The target is a DUF305 domain-containing protein from Pseudomonadota.

Target sequence: MTKTKTLIATALIASVGGWGAMTLASSHDGHGNHGQIDHGAMHGADHGAQGDIPADASPSTRAYMEANEAMHTGMAIEFTGDADVDFAKGMIPHHEGAIAMAQIVLQHGEDPETRALAMEIIAAQESEIAFLRDWLAARGH

Starting binder sequence: SDDAAADDRRLRIQIPTFERILELIEENLADEKARGASKGKIDEAKRLGAKLAAKAGRKLSAFIRWYRRRRAQ

Predicted complex (target, then binder):
Amino acid sequence: MTKTKTLIATALIASVGGWGAMTLASSHDGHGNHGQIDHGAMHGADHGAQGDIPADASPSTRAYMEANEAMHTGMAIEFTGDADVDFAKGMIPHHEGAIAMAQIVLQHGEDPETRALAMEIIAAQESEIAFLRDWLAARGH
Amino acid sequence: SDDAAADDRRLRIQIPTFERILELIEENLADEKARGASKGKIDEAKRLGAKLAAKAGRKLSAFIRWYRRRRAQ
């Protein structure tokens, strides 16, 4: 376990108005999860019938195509007939796909504005996934 | 009460979300430098990162104030 939890907890306690967050962003001694972000992309099991990535696809095109396939597979849920449960079950893989695409932008994109939006998307949708998983668990799903 | 437990779960989600944004901002600046981004792009990334951190900090502060009000009732 890294020192990240300790530093973040300290910054949150001391960070009234956000100045501590800036210090942590500029002087953090560990790297974040950027290498692990690639590993978290839902490059799923063999999709046989959809192995159509062009041989000359750029690294980013290949990554987007793989993220799309993983999202499509994950969203093929068994509907229960309960609209709230089915929403939660379907939105988790949808958000995982959006996070994977945002991570691809952070790896391959060059525009600061899209990269800033991608960071916001990742954090917000990870939070929503956490909520949805907790909501489902509370209901025996 | 059930409302208290739900409010506690929501608070526990908001703190890691703020921490995650700070991690992503740091990683982004490191990545921009590592891939040789222009000074203009790095300066813009710093400015947008600071804006994002401030926005995330305001969201967390507002949520903490909301949470405290809920517990005082």

Every structure and outcome here is computed rather than measured.

## Step 1: Ala37Met

Should the binder carry Ala37Met, its affinity for the target is predicted to fall. Ala37 sits in the loop between the binder's two helices and makes no lasting contact with the target. With methionine there, the complex cannot be modelled confidently, so we have no contacts to explain the loss. The starting binder remains the best design so far.

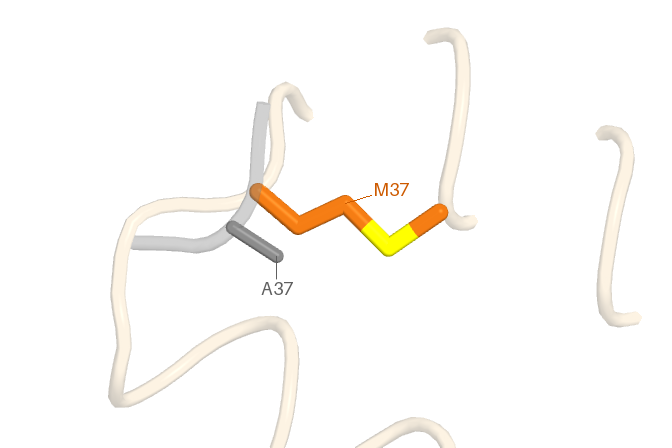
Ala37Met, with no target residue near enough to draw; close-ups show the old side chain in gray, the new in orange and target residues in blue. Only one of the repeated predictions is pictured each time, with dashes for its possible hydrogen bonds; the description keeps to bonds found in a majority of the models.

## Step 2: Arg35Lys

The Arg35Lys mutant is classed as affinity-reducing in the prediction. Arg35, on the binder's first helix, hydrogen-bonds to the backbone of target Gly109 and rests against Glu110. Lysine keeps the charge but is shorter, with fewer hydrogen-bond donors. That may matter in this design, though the variant has no reliable placement to inspect. Arginine stays.

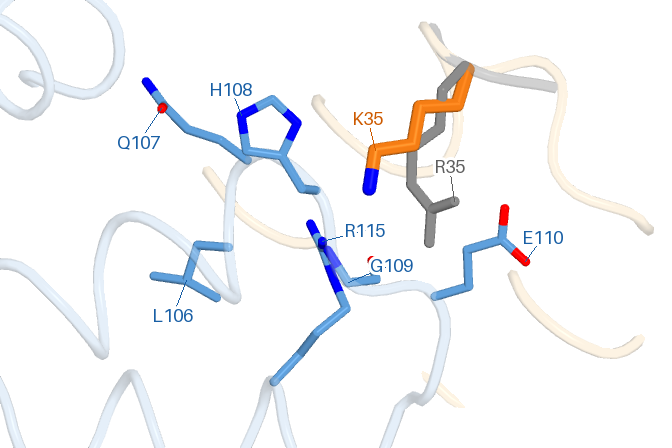
Arg35Lys beside target Leu106 through Glu110 and Arg115.

## Step 3: Arg20Lys

The computed effect of Arg20Lys is neutral for binding. Arg20, in the first helix, lies against target Ala123 and Glu126 and forms a salt bridge with the latter. Lysine gives up the packing but keeps the bridge as the binder shifts, suggesting that charge is what counts here. The change is not kept.

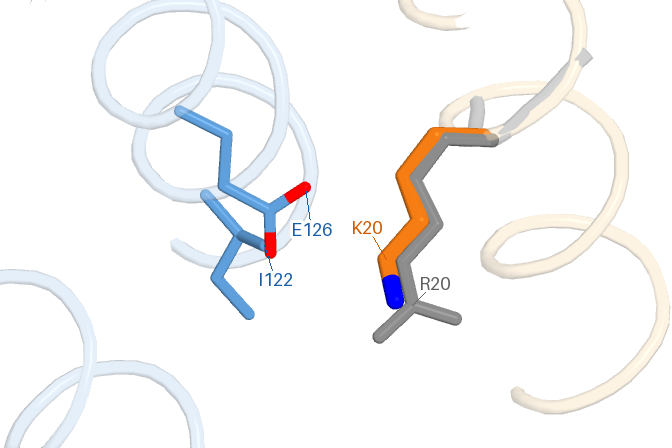
Arg20Lys with target Ile122 and Glu126.

## Step 4: Glu32Met

With Glu32Met, predicted affinity rises sharply. Glu32, in the first helix, both touches target Arg115 and forms a salt bridge with it. Methionine keeps only the packing, but the binder repositions and its Asp31 takes over the bridge. Binder Arg35 also settles against target Gln107, while binder Thr17 loses its hydrogen bond to Ser127.

Arginine has a charged tip on a hydrocarbon stem, so it plausibly benefits from having both an acidic and a nonpolar partner. This becomes the best design so far, and Met32 carries forward.

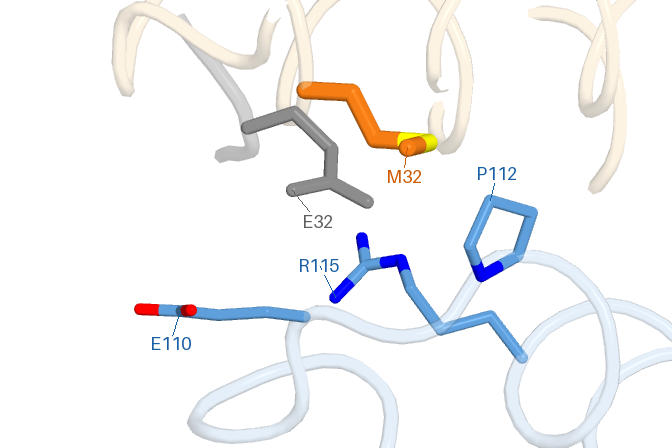
Glu32Met with target Glu110, Pro112 and Arg115.

## Step 5: Glu26Pro, Arg35Asp, Glu44Trp

The mutant combining Glu26Pro, Arg35Asp and Glu44Trp is predicted to be strongly affinity-reducing. Position 26 has no stable target contact either way, but proline can disrupt the first helix. Arg35 now hydrogen-bonds to the backbone of target Leu106 and Gln107, whereas aspartate only grazes Gln107. On the second helix, Trp44 keeps the contact with target Pro112 and adds Glu113.

Farther away, binder Ile13 and Thr17 lose packing on Ala130 and Ser127, respectively. We cannot assign the loss to one change, and all three are dropped.

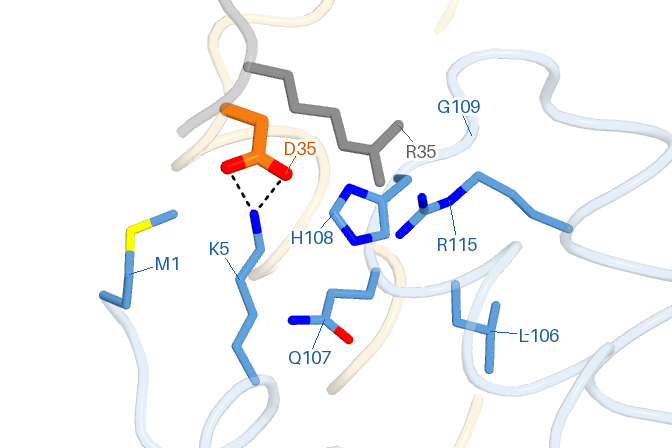
Arg35Asp near target Leu106 through Gly109 and Arg115.

## Step 6: Thr17Ser, Glu26Gln, Leu48Glu

Together, Thr17Ser, Glu26Gln and Leu48Glu have a very unfavorable computed effect on binding, and no dependable complex emerges. Serine lacks the methyl group of Thr17, which sits against target Ala123 and Ser127. Leu48, in the second helix, covers target Pro112, Glu113 and Ala116, so glutamate would bring a charge onto a partly nonpolar patch beside another acid. That is a reasonable suspect, but it is not tested alone. None of the changes is kept.

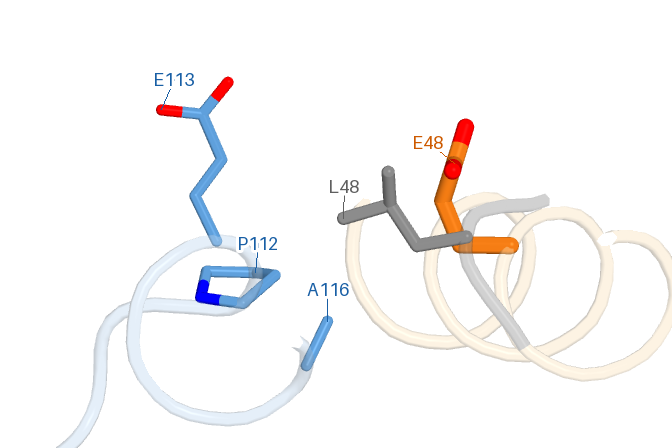
Leu48Glu with target Pro112, Glu113 and Ala116.

## Step 7: Glu26Gln

Should the binder carry only Glu26Gln, its affinity is expected to hold steady. Neither side chain engages the target consistently. A shift lets binder Thr17 hydrogen-bond to Ser127 and binder Arg35 to the Gly109 backbone, without a clear benefit. The loss in step 6 therefore probably involves the other two changes. Glu26 stays.

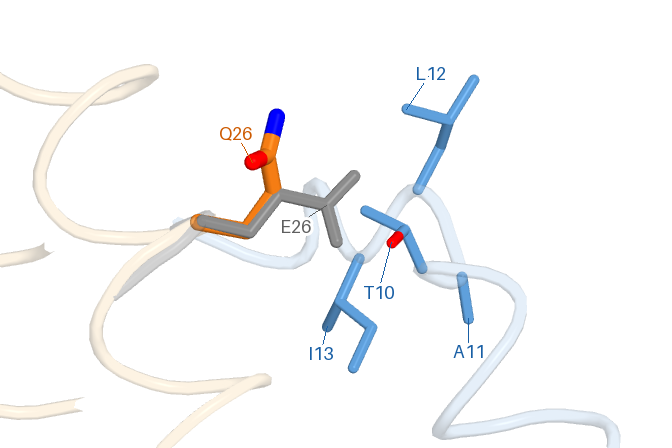
Glu26Gln with target Thr10 through Ile13.

## Step 8: Glu44Ala

The Glu44Ala mutant is modelled as affinity-neutral. Glu44 leans on target Pro112 with its charge close to Glu113. Alanine keeps the proline contact and removes the like-charge pairing, while binder Arg35 picks up a hydrogen bond to the Gly109 backbone. The repulsion apparently costs little, and the change is not adopted.

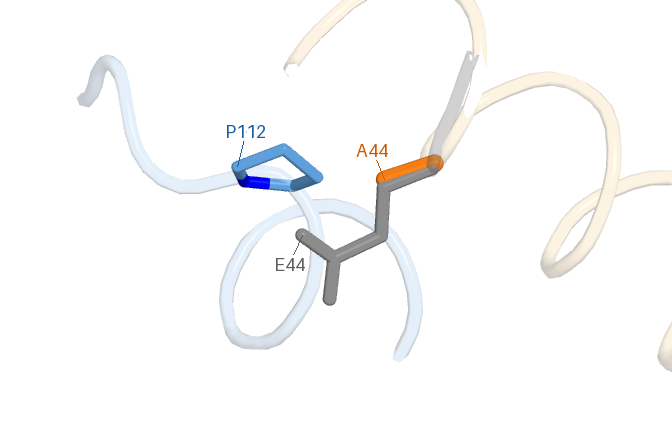
Glu44Ala with target Pro112.

## Step 9: Arg20Gln, Glu26Phe, Ala45Tyr

The predicted effect of Arg20Gln, Glu26Phe and Ala45Tyr is highly unfavorable for binding. Glutamine cannot form the salt bridge to target Glu126 that both arginine and lysine provide. Phe26 adds a ring at a position with no regular target contact, and Tyr45 adds bulk where the second helix just brushes target Pro112. Lost charge or crowding could be responsible, but the variant's position on the target is too uncertain to tell. All three are discarded.

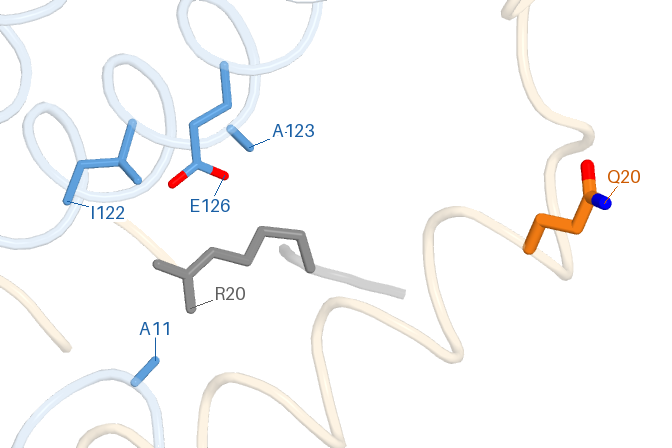
Arg20Gln near target Ile122, Ala123 and Glu126.

## Step 10: Glu44Pro

If the binder carries Glu44Pro, its predicted affinity falls steeply, and no trustworthy binding arrangement is found. Since alanine is tolerated here, losing the glutamate is an unlikely cause. Proline lacks the backbone amide hydrogen that a helix needs, and it probably distorts the second helix where it meets target Pro112. Glu44 stays.

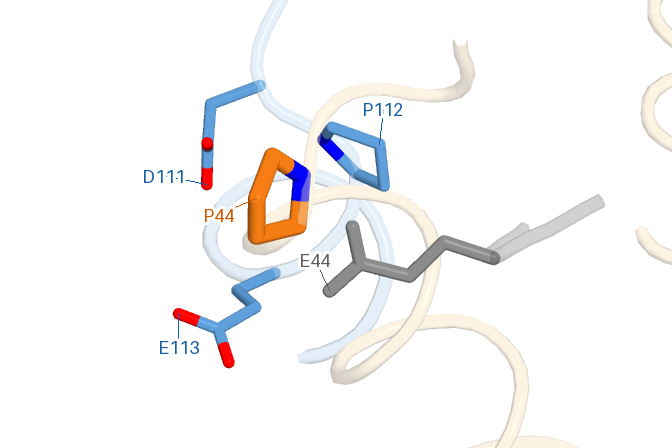
Glu44Pro with target Asp111, Pro112 and Glu113.

## Step 11: Ala37Met

On the design containing Met32, the Ala37Met mutant is predicted to be affinity-enhancing. Where alanine has no lasting contact, methionine reaches from the loop to lie against target Glu110. Binder Arg35 trades its hydrogen bond to the Leu106 backbone for one to Gly109, and no longer packs against Gln107.

Compare step 1: the same change has the opposite outcome, and the parent designs differ only at position 32. Met32 may position the binder so that the longer loop side chain finds a surface to rest on. The design with both methionines is now the best so far.

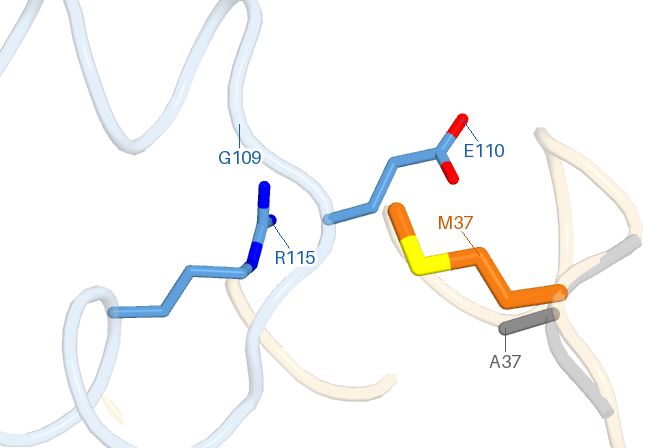
Ala37Met with target Gly109, Glu110 and Arg115.

## Step 12: Glu44Lys

Glu44Lys is computed to be neutral for binding. Lysine still touches target Pro112, and it replaces the like-charge pairing with packing and a salt bridge to Glu113. Yet glutamate, alanine and lysine all perform similarly, perhaps because water weakens charge interactions at this site. An added salt bridge need not improve a design, and this change is not kept.

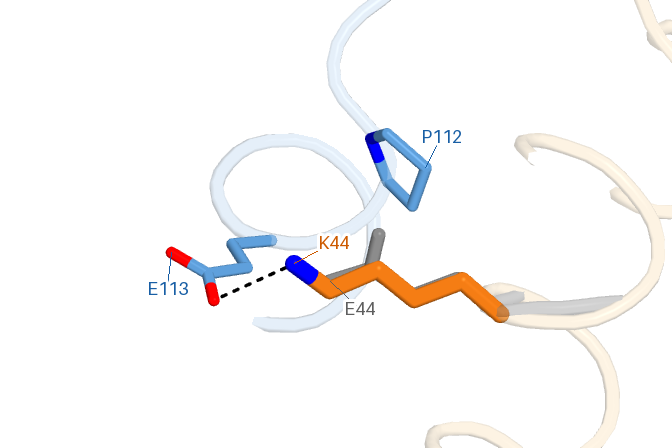
Glu44Lys with target Pro112 and Glu113.

## Step 13: Arg9Glu, Arg35Ile, Met37Phe

Should the binder carry Arg9Glu, Arg35Ile and Met37Phe, its modelled affinity drops greatly. Arg9, early in the first helix, touches target Asp134; glutamate, with the same charge as that partner, loses the contact. Ile35 cannot make arginine's hydrogen bonds to the Gln107 and Gly109 backbone. Phe37 keeps Glu110 and also reaches target Arg115, but the salt bridge from binder Asp31 to Arg115 disappears, as does binder Ile13's contact with Phe131.

Both ends of the helix lose interactions, though we cannot divide the blame. The set is rejected.

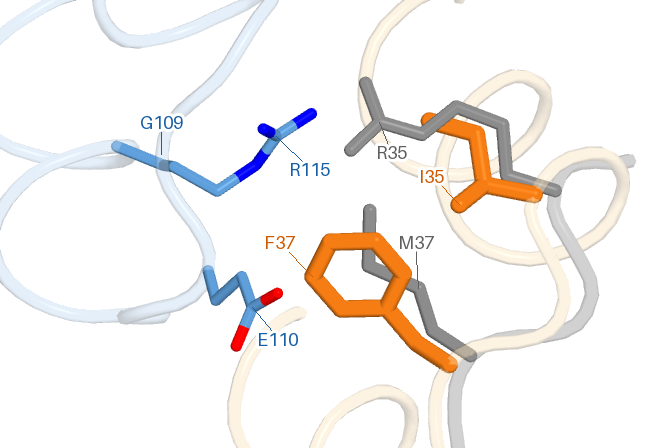
Arg35Ile and Met37Phe with target Gly109, Glu110 and Arg115.

## Step 14: Asp3Ala

The Asp3Ala mutant is classed as affinity-neutral by prediction. Position 3 lies at the start of the first helix, and neither residue holds a contact with the target. The binder shifts, but its interactions are essentially unchanged. Asp3 stays.

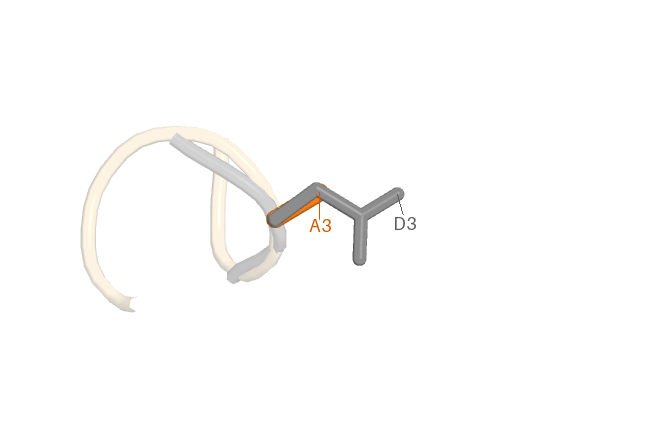
Asp3Ala, with no target residue near enough to draw.

## Step 15: Asp31Phe, Leu48Val, Leu52Phe

Combining Asp31Phe, Leu48Val and Leu52Phe is predicted to be very unfavorable for binding. Phe31 lies against target Gln107 and Arg115 but forfeits the salt bridge. The shorter Val48 keeps Ala116 and loses Pro112 and Glu113. Phe52, on the second helix, touches Met119 and Glu120 as leucine does.

Meanwhile, binder Thr17 and Arg20 come away from Ala123, and binder Ile25 from Met119. The altered side-chain shapes may together unseat the first helix. None is carried forward.

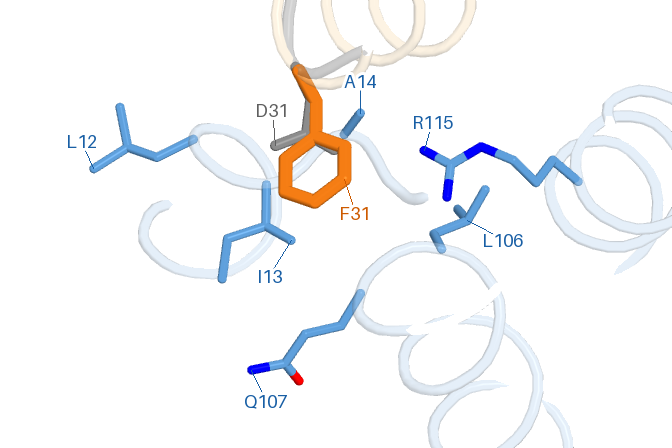
Asp31Phe near target Leu106, Gln107, Arg115 and Leu12 through Ala14.

## Step 16: Arg12Gln

With Arg12Gln, affinity is expected to stay about level. This first-helix position has no persistent target contact before or after. As the binder shifts, its Arg9 gains a salt bridge to Asp134 and its Lys41 packs against Glu110, but neither brings a clear gain. The best design so far is unchanged.

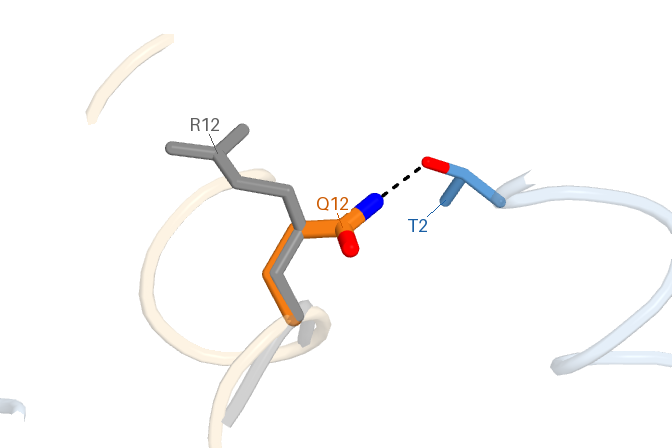
Arg12Gln with target Thr2.

## Step 17: Arg12Gln, Pro16Asn, Arg35Lys

The mutant carrying Arg12Gln, Pro16Asn and Arg35Lys is predicted to be affinity-enhancing. Positions 12 and 16 make no regular target contact in either design. Lys35 keeps the hydrogen bond to the Gln107 backbone, loses the one to Gly109 and remains near the like charge of target Arg115. Binder Arg9 gains its bridge to Asp134, while binder Ile13 leaves Phe131.

The contacts do not explain the gain, since the same bridge appears in step 16 without benefit. Removing a proline may let the first helix form more regularly, but Pro16Asn is never tested alone. Lys35, unfavorable in step 2, is at least tolerated in this setting. All three changes are kept.

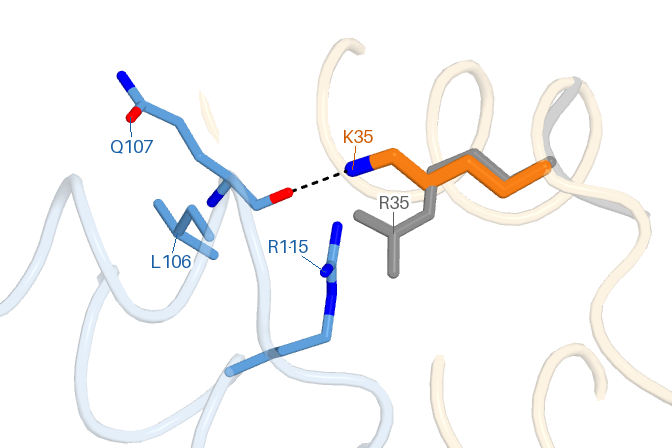
Arg35Lys with target Leu106, Gln107 and Arg115.

## What the predictions favor

The best design overall comes from step 17 and carries Arg12Gln, Pro16Asn, Glu32Met, Arg35Lys and Ala37Met. Its interface is modelled confidently, and its predicted binding is far better than that of the starting binder.

Final binder sequence: SDDAAADDRRLQIQINTFERILELIEENLADMKAKGMSKGKIDEAKRLGAKLAAKAGRKLSAFIRWYRRRRAQ

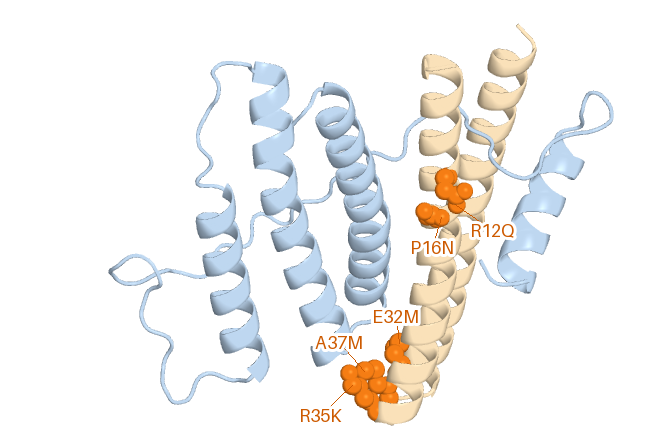
The final complex, with the target in pale blue, the binder in pale orange and side chains that differ from the start as orange spheres.

The predictions favor a nonpolar center, with binder Ile21, Leu24, Ile25, Leu48 and Leu52 covering target Ala116, Met119, Ile122 and Ala123. Binder Ile13 and Thr17 extend this packing to Ser127 and Ala130. In the final model, binder Phe18, Leu60 and Ile64 also meet target Leu12 and Ile13, although no step tests those positions.

The clearest gains come around target Arg115 and Glu110. Arg115 is best served by an acid at binder position 31 and methionine at 32, with Asn28 supplying a hydrogen bond. Once Met32 is present, methionine at 37 is favored against Glu110. Position 35 appears to suit a long hydrogen-bond donor for the target backbone near Gln107: arginine or, depending on context, lysine. Basic binder residues at 9, 20, 41 and 55 pair with target Asp134, Glu126, Glu110 and Glu120, respectively, whereas charge at 44 matters little.

The predictions argue against introducing proline into the helices, particularly at 44. More tentatively, because the evidence comes from combined changes, they disfavor shortening or charging Leu48, removing the charge at 20 or 31, and placing acidic or nonpolar residues at 35.